Substitutions in an antibody Fv against a Rieske domain protein

The surface this antibody covers takes in the target's N-terminal segment, a short helix, and nearby strands and loops that expose both backbone and nonpolar side chains. The target is a Rieske domain-containing protein from Pseudomonadota. No binding was measured: all structures are predictions, and every outcome is inferred from them.

Target sequence: MSDYQAAAPLDQITPGQVHAVAFAGHMIGLTLLADGSPRAFQSLCPHDKANLAGGRIEGCTLHCPRHFARFDLDDGAVSAGWRIDDLKIYPARISAGQVEVDAAAVRANPPEGRKTVWIMG

Starting Fv: VH: EVQLVESGGGLVQPGGSLRLSCAASGFTFSDYLMNWVRQAPGKGLEWVSYIYSDGSQKYYADSVKGRFTISRDNAKNSLYLQMNSLRAEDTAVYYCARFVTYTIIGGKKSEGDYWGQGTLVTVSS VL: DIVMTQSPLSLPVTPGEPASISCRSSQSLLAAKILNLLDWYLQKPGQSPQLLIYLAKRRDSGVPDRFSGSGSGTDFTLKISRVEAEDVGVYYCMQTYTGSTFGQGTRLEIK

The predicted pose of the binder on its target:
Amino acid sequence: MSDYQAAAPLDQITPGQVHAVAFAGHMIGLTLLADGSPRAFQSLCPHDKANLAGGRIEGCTLHCPRHFARFDLDDGAVSAGWRIDDLKIYPARISAGQVEVDAAAVRANPPEGRKTVWIMG
Amino acid sequence: EVQLVESGGGLVQPGGSLRLSCAASGFTFSDYLMNWVRQAPGKGLEWVSYIYSDGSQKYYADSVKGRFTISRDNAKNSLYLQMNSLRAEDTAVYYCARFVTYTIIGGKKSEGDYWGQGTLVTVSS
Amino acid sequence: DIVMTQSPLSLPVTPGEPASISCRSSQSLLAAKILNLLDWYLQKPGQSPQLLIYLAKRRDSGVPDRFSGSGSGTDFTLKISRVEAEDVGVYYCMQTYTGSTFGQGTRLEIK
């Protein structure tokens, strides 16, 4: 059902900044909130496909770098007044100095910006 | 209820080999990094090895590197330690352990540690 | 391997008095600028080890608040504000920055 795999060592993560990583065949964003809690999410804004690595994190909220849309990093909920998809959030946890992410969740709901690769098996 | 049950310990001569097993139940074994930890009689804890949830990466203490091999079979919910070229100083109780994991710091969504009861390995002439 | 050094190795304490255990690592355990990858364990006589503190200062579920952890980088401390008879056992620090390493243990006894 779940499939937790290591996505990045903690020493490569800066709290409050979005770290883009290759994971489970996709590009995802990782961060630590100020309390050290990990968050994993799609790397491109659902509205305009802006690279969210340029985004700003304030508390548990990710601000899109291109406009005023905001996303809750707990559930992906977009701020009021926007008619766009919520941000895709993936389960994340910390174990043995690594950020782990549920790869099954990523495969079931792939981030935007994924490239279709013909005949992969 | 989470349970970890080690087996395969016993008496072995120096230079010999032994394979330990750990049967896991009560949790999704394939989701977790797993550890072996040992404790020589009357001595402290010594971490031996861990293996990633998918078996992709393995790490060893310097004292066992090159002699011990950790492995897992997720279909059987089992963790293994193959011990070769055994020495008297490898005599210990060997524990299977799942260390703490956490999603929210200081919250109830952290998962505590679990240890088995241990299995005794004695290396003696 | 990262070396973990505890002091004292033996700690006799009068019930009701405070206790303090020091742990030093051979390199910094601070990851991501905010997480110290240092855990504290208690092994009571005849039992498997049990987690007390993770990430240097976070109490595990069910651990009494008389236990507290502090420190950062290379120097860490476990404090017991008022020792009780049930606190007898061997205390270990453990790093999880690279592999894992336990300290030598501190044997806490009631005198």

Numbering runs sequentially along each chain rather than by an antibody scheme. Binder residues are marked heavy-chain or light-chain, and unmarked residues belong to the target. At the start, the heavy chain meets S2, Y4, A6, S37 and the stretch from R93 to Q98, while the light chain lies over L10, D11, P15 and G36. Each mutant is made from, and compared with, the best design so far, called the parent.

1. Light-chain Y97V, in CDR-L3, is expected to hurt binding. The tyrosine rests against D11 in the target's short helix, whereas valine makes no consistent contact. It is probably too short to cross the gap. The starting design remains the parent.

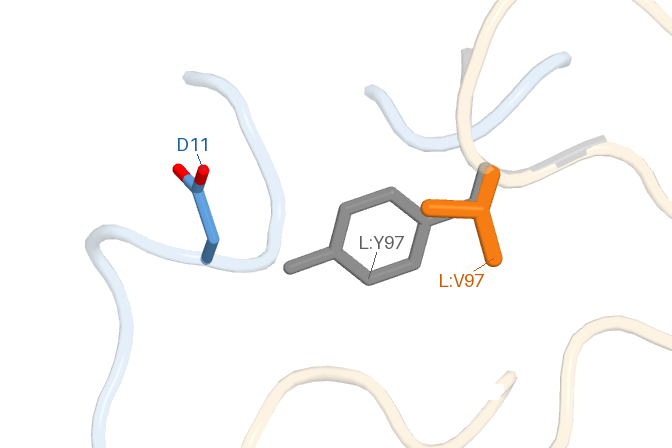
Light-chain Y97V beside target D11, with the old side chain in gray, the new one in orange and target residues in blue. These views use one predicted model apiece and draw its polar contacts as dashes; some don't hold up in repeat predictions, and the text doesn't count them.

2. Heavy-chain D31Q and I105Y with light-chain Y97F give a much poorer predicted binder. In CDR-H1, heavy-chain D31 hydrogen-bonds to S2 and the Y4 backbone. Glutamine shifts toward S2 and D3 and loses Y4, though the main-chain bond to R93 survives. In CDR-H3, heavy-chain Y105 lies against P91, and that position's backbone bond to S37 is gone. Light-chain F97 loses D11, hinting that an aromatic ring alone does not hold that contact. A new contact between heavy-chain T101 and R93 does not compensate. The blame cannot be divided, and no substitution is kept.

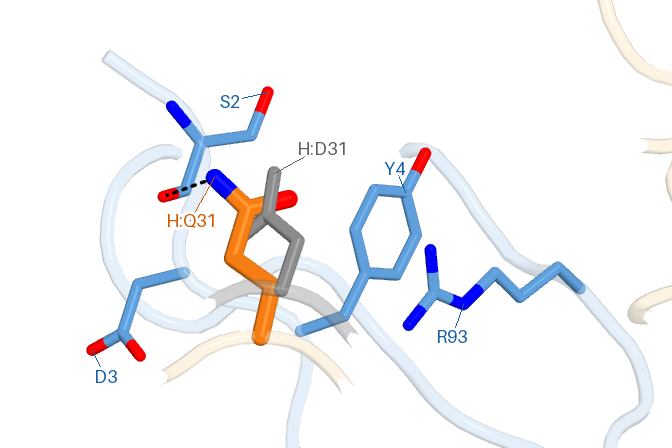
Heavy-chain D31Q with target S2, D3, Y4 and R93.

3. The mutant combining heavy-chain Y50S and Y52P with light-chain A31V is expected to be a far weaker binder. The CDR-H2 tyrosines cover A96 (heavy-chain Y50) and A6 and Q98 (heavy-chain Y52), and neither small replacement reaches the target. Light-chain V31 keeps L10 and adds D11, but light-chain L37 comes away from L10. Losing the broad aromatic surfaces is a plausible cause, although none of these changes is tested alone. The parent stays.

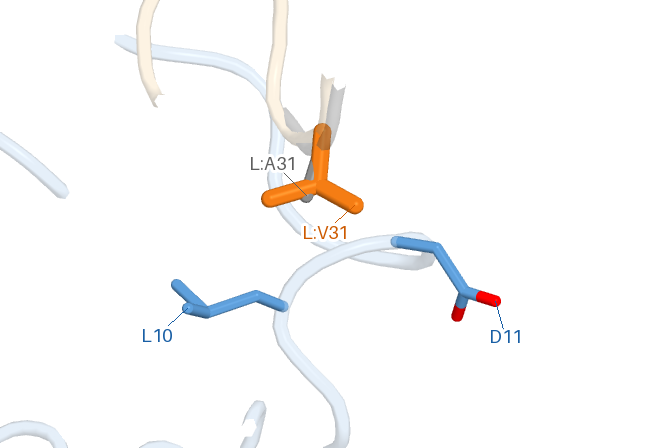
Light-chain A31V with target L10 and D11.

4. Heavy-chain L33K and I105T plus light-chain L35F are expected to hurt badly. In the parent, heavy-chain L33 touches A96, the heavy-chain I105 backbone bonds to S37, and light-chain L35 sits against L10 and G36. The mutant cannot be placed reliably on the target, so its contacts are unknown. A charge beside the nonpolar A96 or a bulky ring beside L10 could each be responsible. The set is dropped.

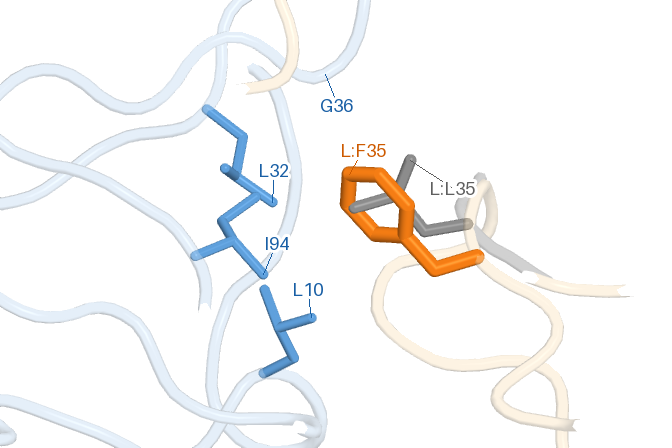
Light-chain L35F with target L10, L32, G36 and I94.

5. Light-chain I34Q alone makes a much poorer predicted binder. This CDR-L1 isoleucine lies against the ring of P15, and with glutamine the prediction settles on no dependable binding mode. A polar amide is presumably a poor replacement for a branched hydrocarbon on this nonpolar patch. Isoleucine is retained.

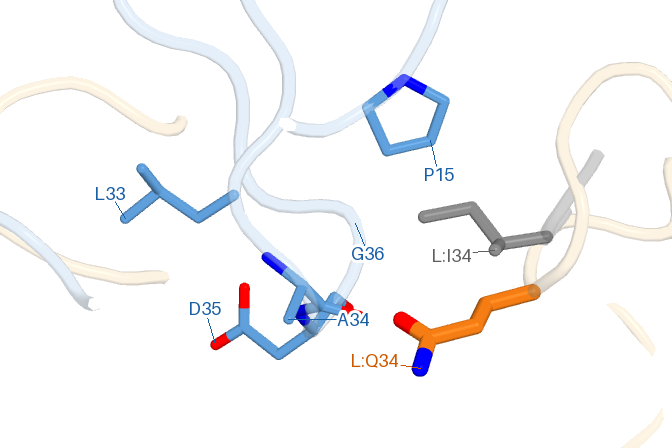
Light-chain I34Q, laid onto the parent's pose, with target P15, L33, A34, D35 and G36.

6. With heavy-chain D31E and light-chain L37F, the Fv is expected to bind far more weakly. The aspartate fits against S2 and Y4 and the leucine against L10, but the mutant yields no trustworthy complex. Both substitutions preserve general chemistry while adding size, so crowding at either site is possible. Neither is carried forward.

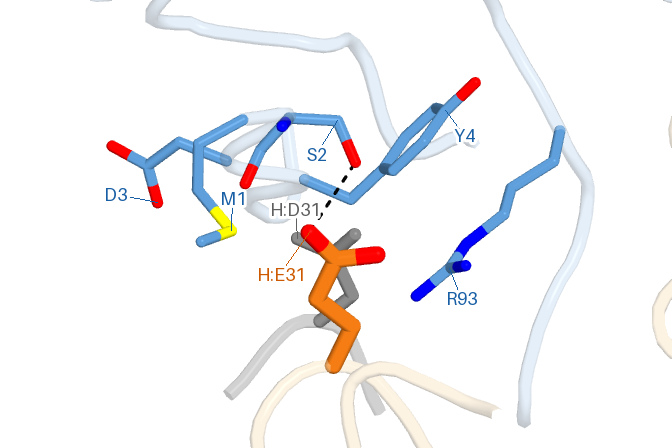
Heavy-chain D31E with target M1, S2, D3, Y4 and R93.

7. Heavy-chain D31S together with heavy-chain G106K is expected to help. The serine hydrogen-bonds to the backbones of S2 and Y4, stays against Y4 and keeps the main-chain bond to R93. A short, neutral side chain may suit a segment that offers backbone partners and carries the acidic D3. Elsewhere, heavy-chain T101 moves from S95 to R93, and light-chain I34 gains L32 and G36. Heavy-chain position 106 has no lasting contact before or after, but an indirect effect cannot be excluded. Both substitutions enter the new parent.

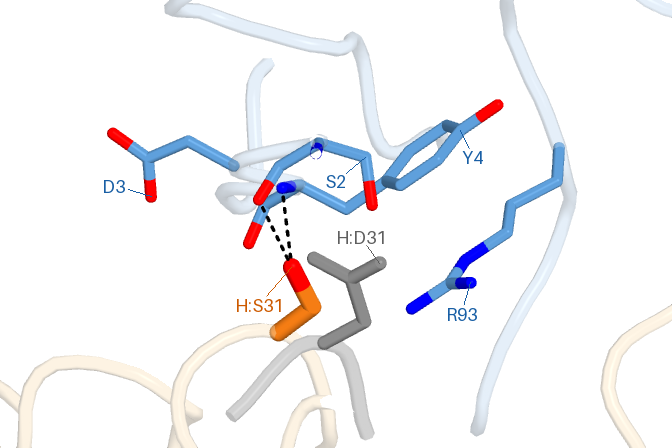
Heavy-chain D31S with target S2, D3, Y4 and R93.

8. Light-chain T96N leaves predicted binding essentially unchanged. Threonine and asparagine alike only graze A96 and G97, so this CDR-L3 exchange of small polar residues probably has little to gain or lose. It is not adopted.

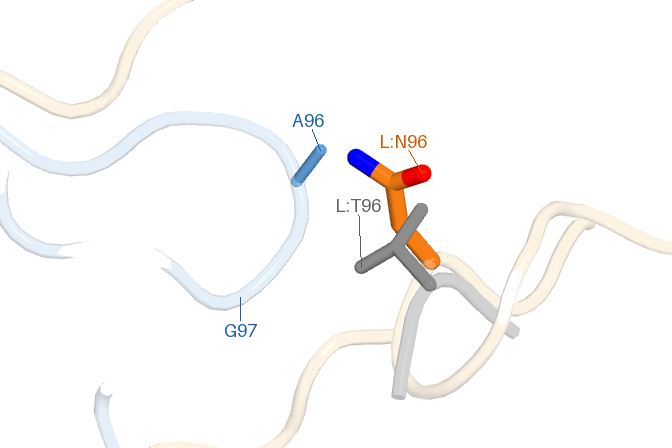
Light-chain T96N with target A96 and G97.

9. Heavy-chain I104G produces a better predicted binder. The isoleucine presses against S37, while glycine merely brushes R39, and heavy-chain Y102 now forms a hydrogen bond to S37. Removing the side chain may give CDR-H3 the room or flexibility to settle against the target, which would explain why giving up a contact pays. This mutant becomes the parent.

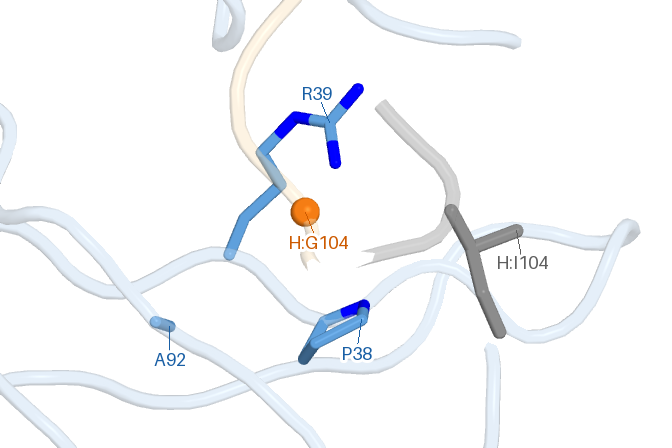
Heavy-chain I104G, with the old binder laid onto the new pose, beside target P38, R39 and A92.

10. Heavy-chain Y52F is expected to make little difference. In the current parent the tyrosine covers A6 and Q98 and also hydrogen-bonds to Q98. Phenylalanine loses the bond but keeps the packing, and heavy-chain L33 regains contact with A96. The hydroxyl therefore appears dispensable. The parent is unchanged.

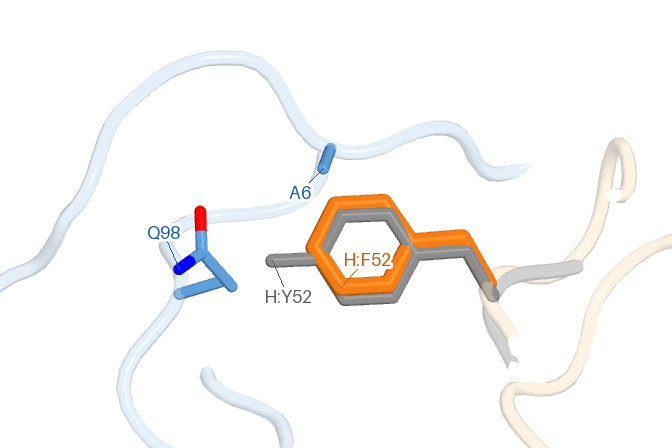
Heavy-chain Y52F with target A6 and Q98.

11. The heavy-chain T103G mutant is about as good a predicted binder as its parent. Either residue makes only glancing contact with P38, A92 and R93. The bond from heavy-chain Y102 to S37 disappears at no clear cost, which cautions against crediting that bond alone for the gain in mutant 9. Threonine stays.

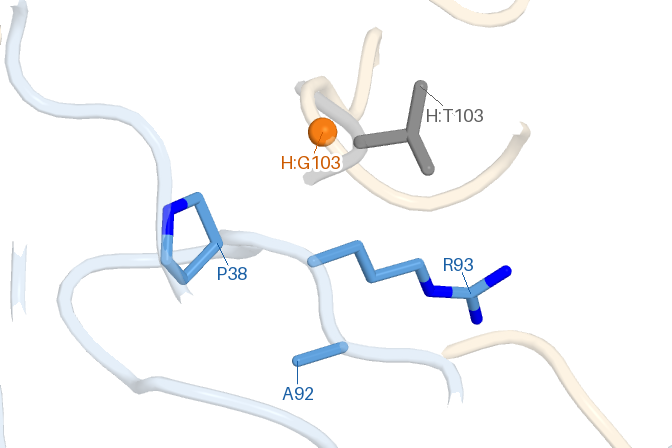
Heavy-chain T103G with target P38, A92 and R93.

12. Light-chain A32L is expected to hurt severely. The CDR-L1 alanine lightly touches L10, I13, P15 and L32, and the leucine mutant has no reliable docked arrangement. These nonpolar neighbors might seem to invite a larger hydrophobe, but they more likely enclose a space with little room beyond a methyl group. The substitution is rejected.

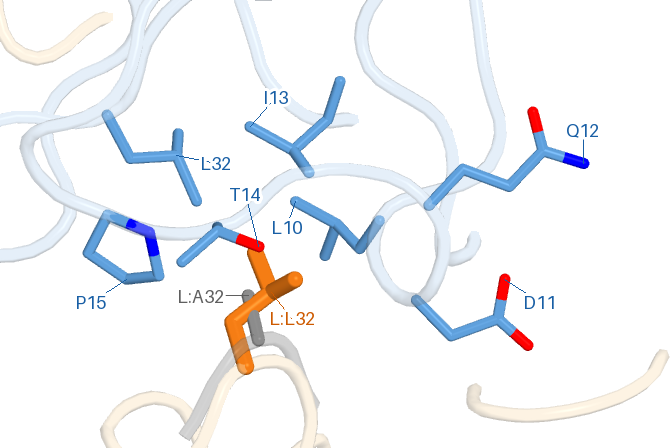
Light-chain A32L with target L10, I13, P15, L32 and neighboring residues.

13. Heavy-chain S30R and Y52F with light-chain D60A are expected to make a stronger binder. Heavy-chain S30 hardly reaches Y4 and Q5, whereas the long arginine hydrogen-bonds to the S2 backbone. Heavy-chain F52 again keeps A6 and Q98 without the hydrogen bond, and light-chain position 60, in CDR-L2, stays clear of the target. Heavy-chain L33 picks up A96, and light-chain A32 closes on L10. Because heavy-chain Y52F was neutral alone, the arginine is a plausible source of the gain, but it is not separated from light-chain D60A. All three pass into the new parent.

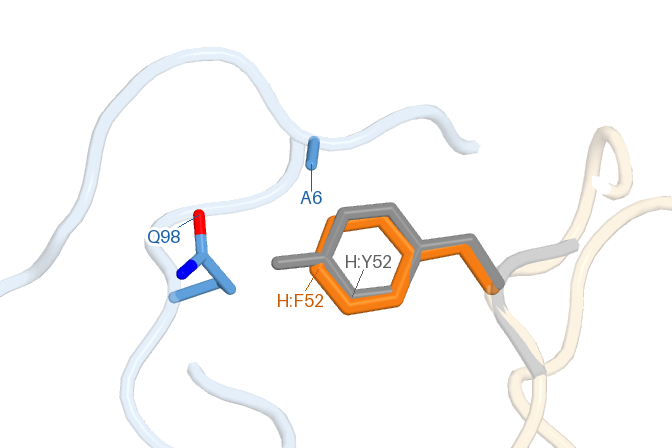
Heavy-chain Y52F with target A6 and Q98.

14. Heavy-chain I105G is expected neither to help nor to hurt appreciably. The isoleucine now lies against P91, and glycine trades this for a backbone bond to S37. Heavy-chain T103 gains R93, while heavy-chain L33 loses A96, heavy-chain Y102 loses P38, and the salt bridge from heavy-chain E111 to R93 breaks. The changes seem to balance, and the parent is kept.

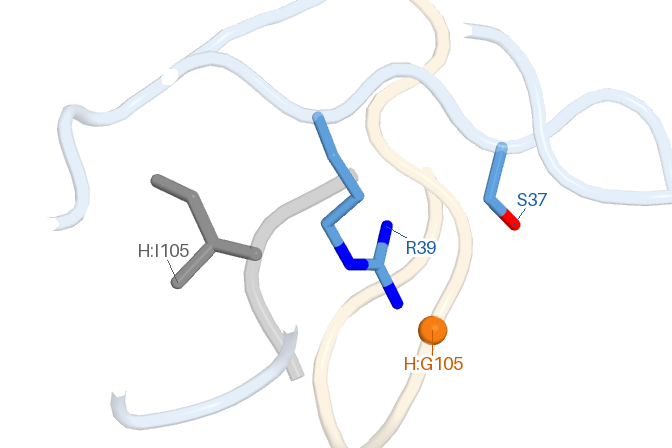
Heavy-chain I105G, with the old binder laid onto the new pose, beside target S37 and R39.

The best design overall is mutant 13, which carries heavy-chain S30R, D31S, Y52F, I104G and G106K and light-chain D60A. It is a far better predicted binder than the starting Fv, and its interface is modelled with confidence.

Final Fv: VH: EVQLVESGGGLVQPGGSLRLSCAASGFTFRSYLMNWVRQAPGKGLEWVSYIFSDGSQKYYADSVKGRFTISRDNAKNSLYLQMNSLRAEDTAVYYCARFVTYTGIKGKKSEGDYWGQGTLVTVSS VL: DIVMTQSPLSLPVTPGEPASISCRSSQSLLAAKILNLLDWYLQKPGQSPQLLIYLAKRRASGVPDRFSGSGSGTDFTLKISRVEAEDVGVYYCMQTYTGSTFGQGTRLEIK

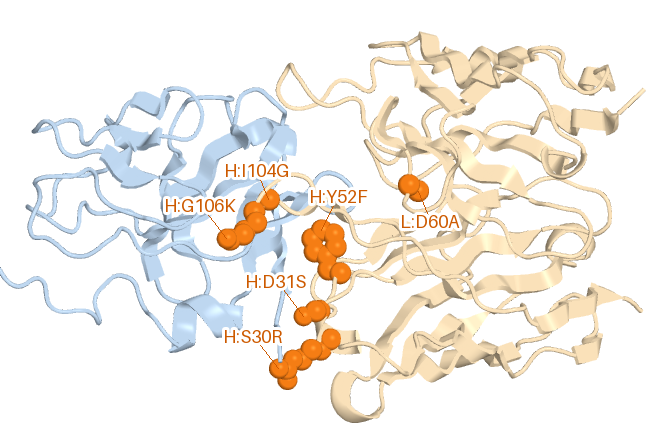
The final complex, with the target in pale blue, the binder in pale orange and side chains that differ from the start as orange spheres.

On the heavy-chain side, the predictions favor hydrogen bonds to the target backbone from S2 to Y4, supplied by heavy-chain R30, S31 and S53. They favor keeping aromatic rings at heavy-chain 50 and 52 over A96, A6 and Q98, with the hydroxyl at 52 optional. In CDR-H3, heavy-chain Y102 pairs its backbone with I94, and glycine is preferred to isoleucine at heavy-chain 104, where the final main chain bonds to R39 and A92. R93 is met by heavy-chain Y32, T101 and E111.

On the light-chain side, the predictions favor a close nonpolar fit around L10, P15, L32 and G36, with alanine at light-chain 32, isoleucine at 34 and leucines retained at 35 and 37. Tyrosine is the preferred residue at light-chain 97, near D11. The clearest things to avoid are bulk at light-chain 32, a polar side chain at light-chain 34 and shortening light-chain 97. Longer side chains at heavy-chain 31, a charge at heavy-chain 33 and phenylalanine at light-chain 35 or 37 are also suspect, though each was tried only alongside other substitutions.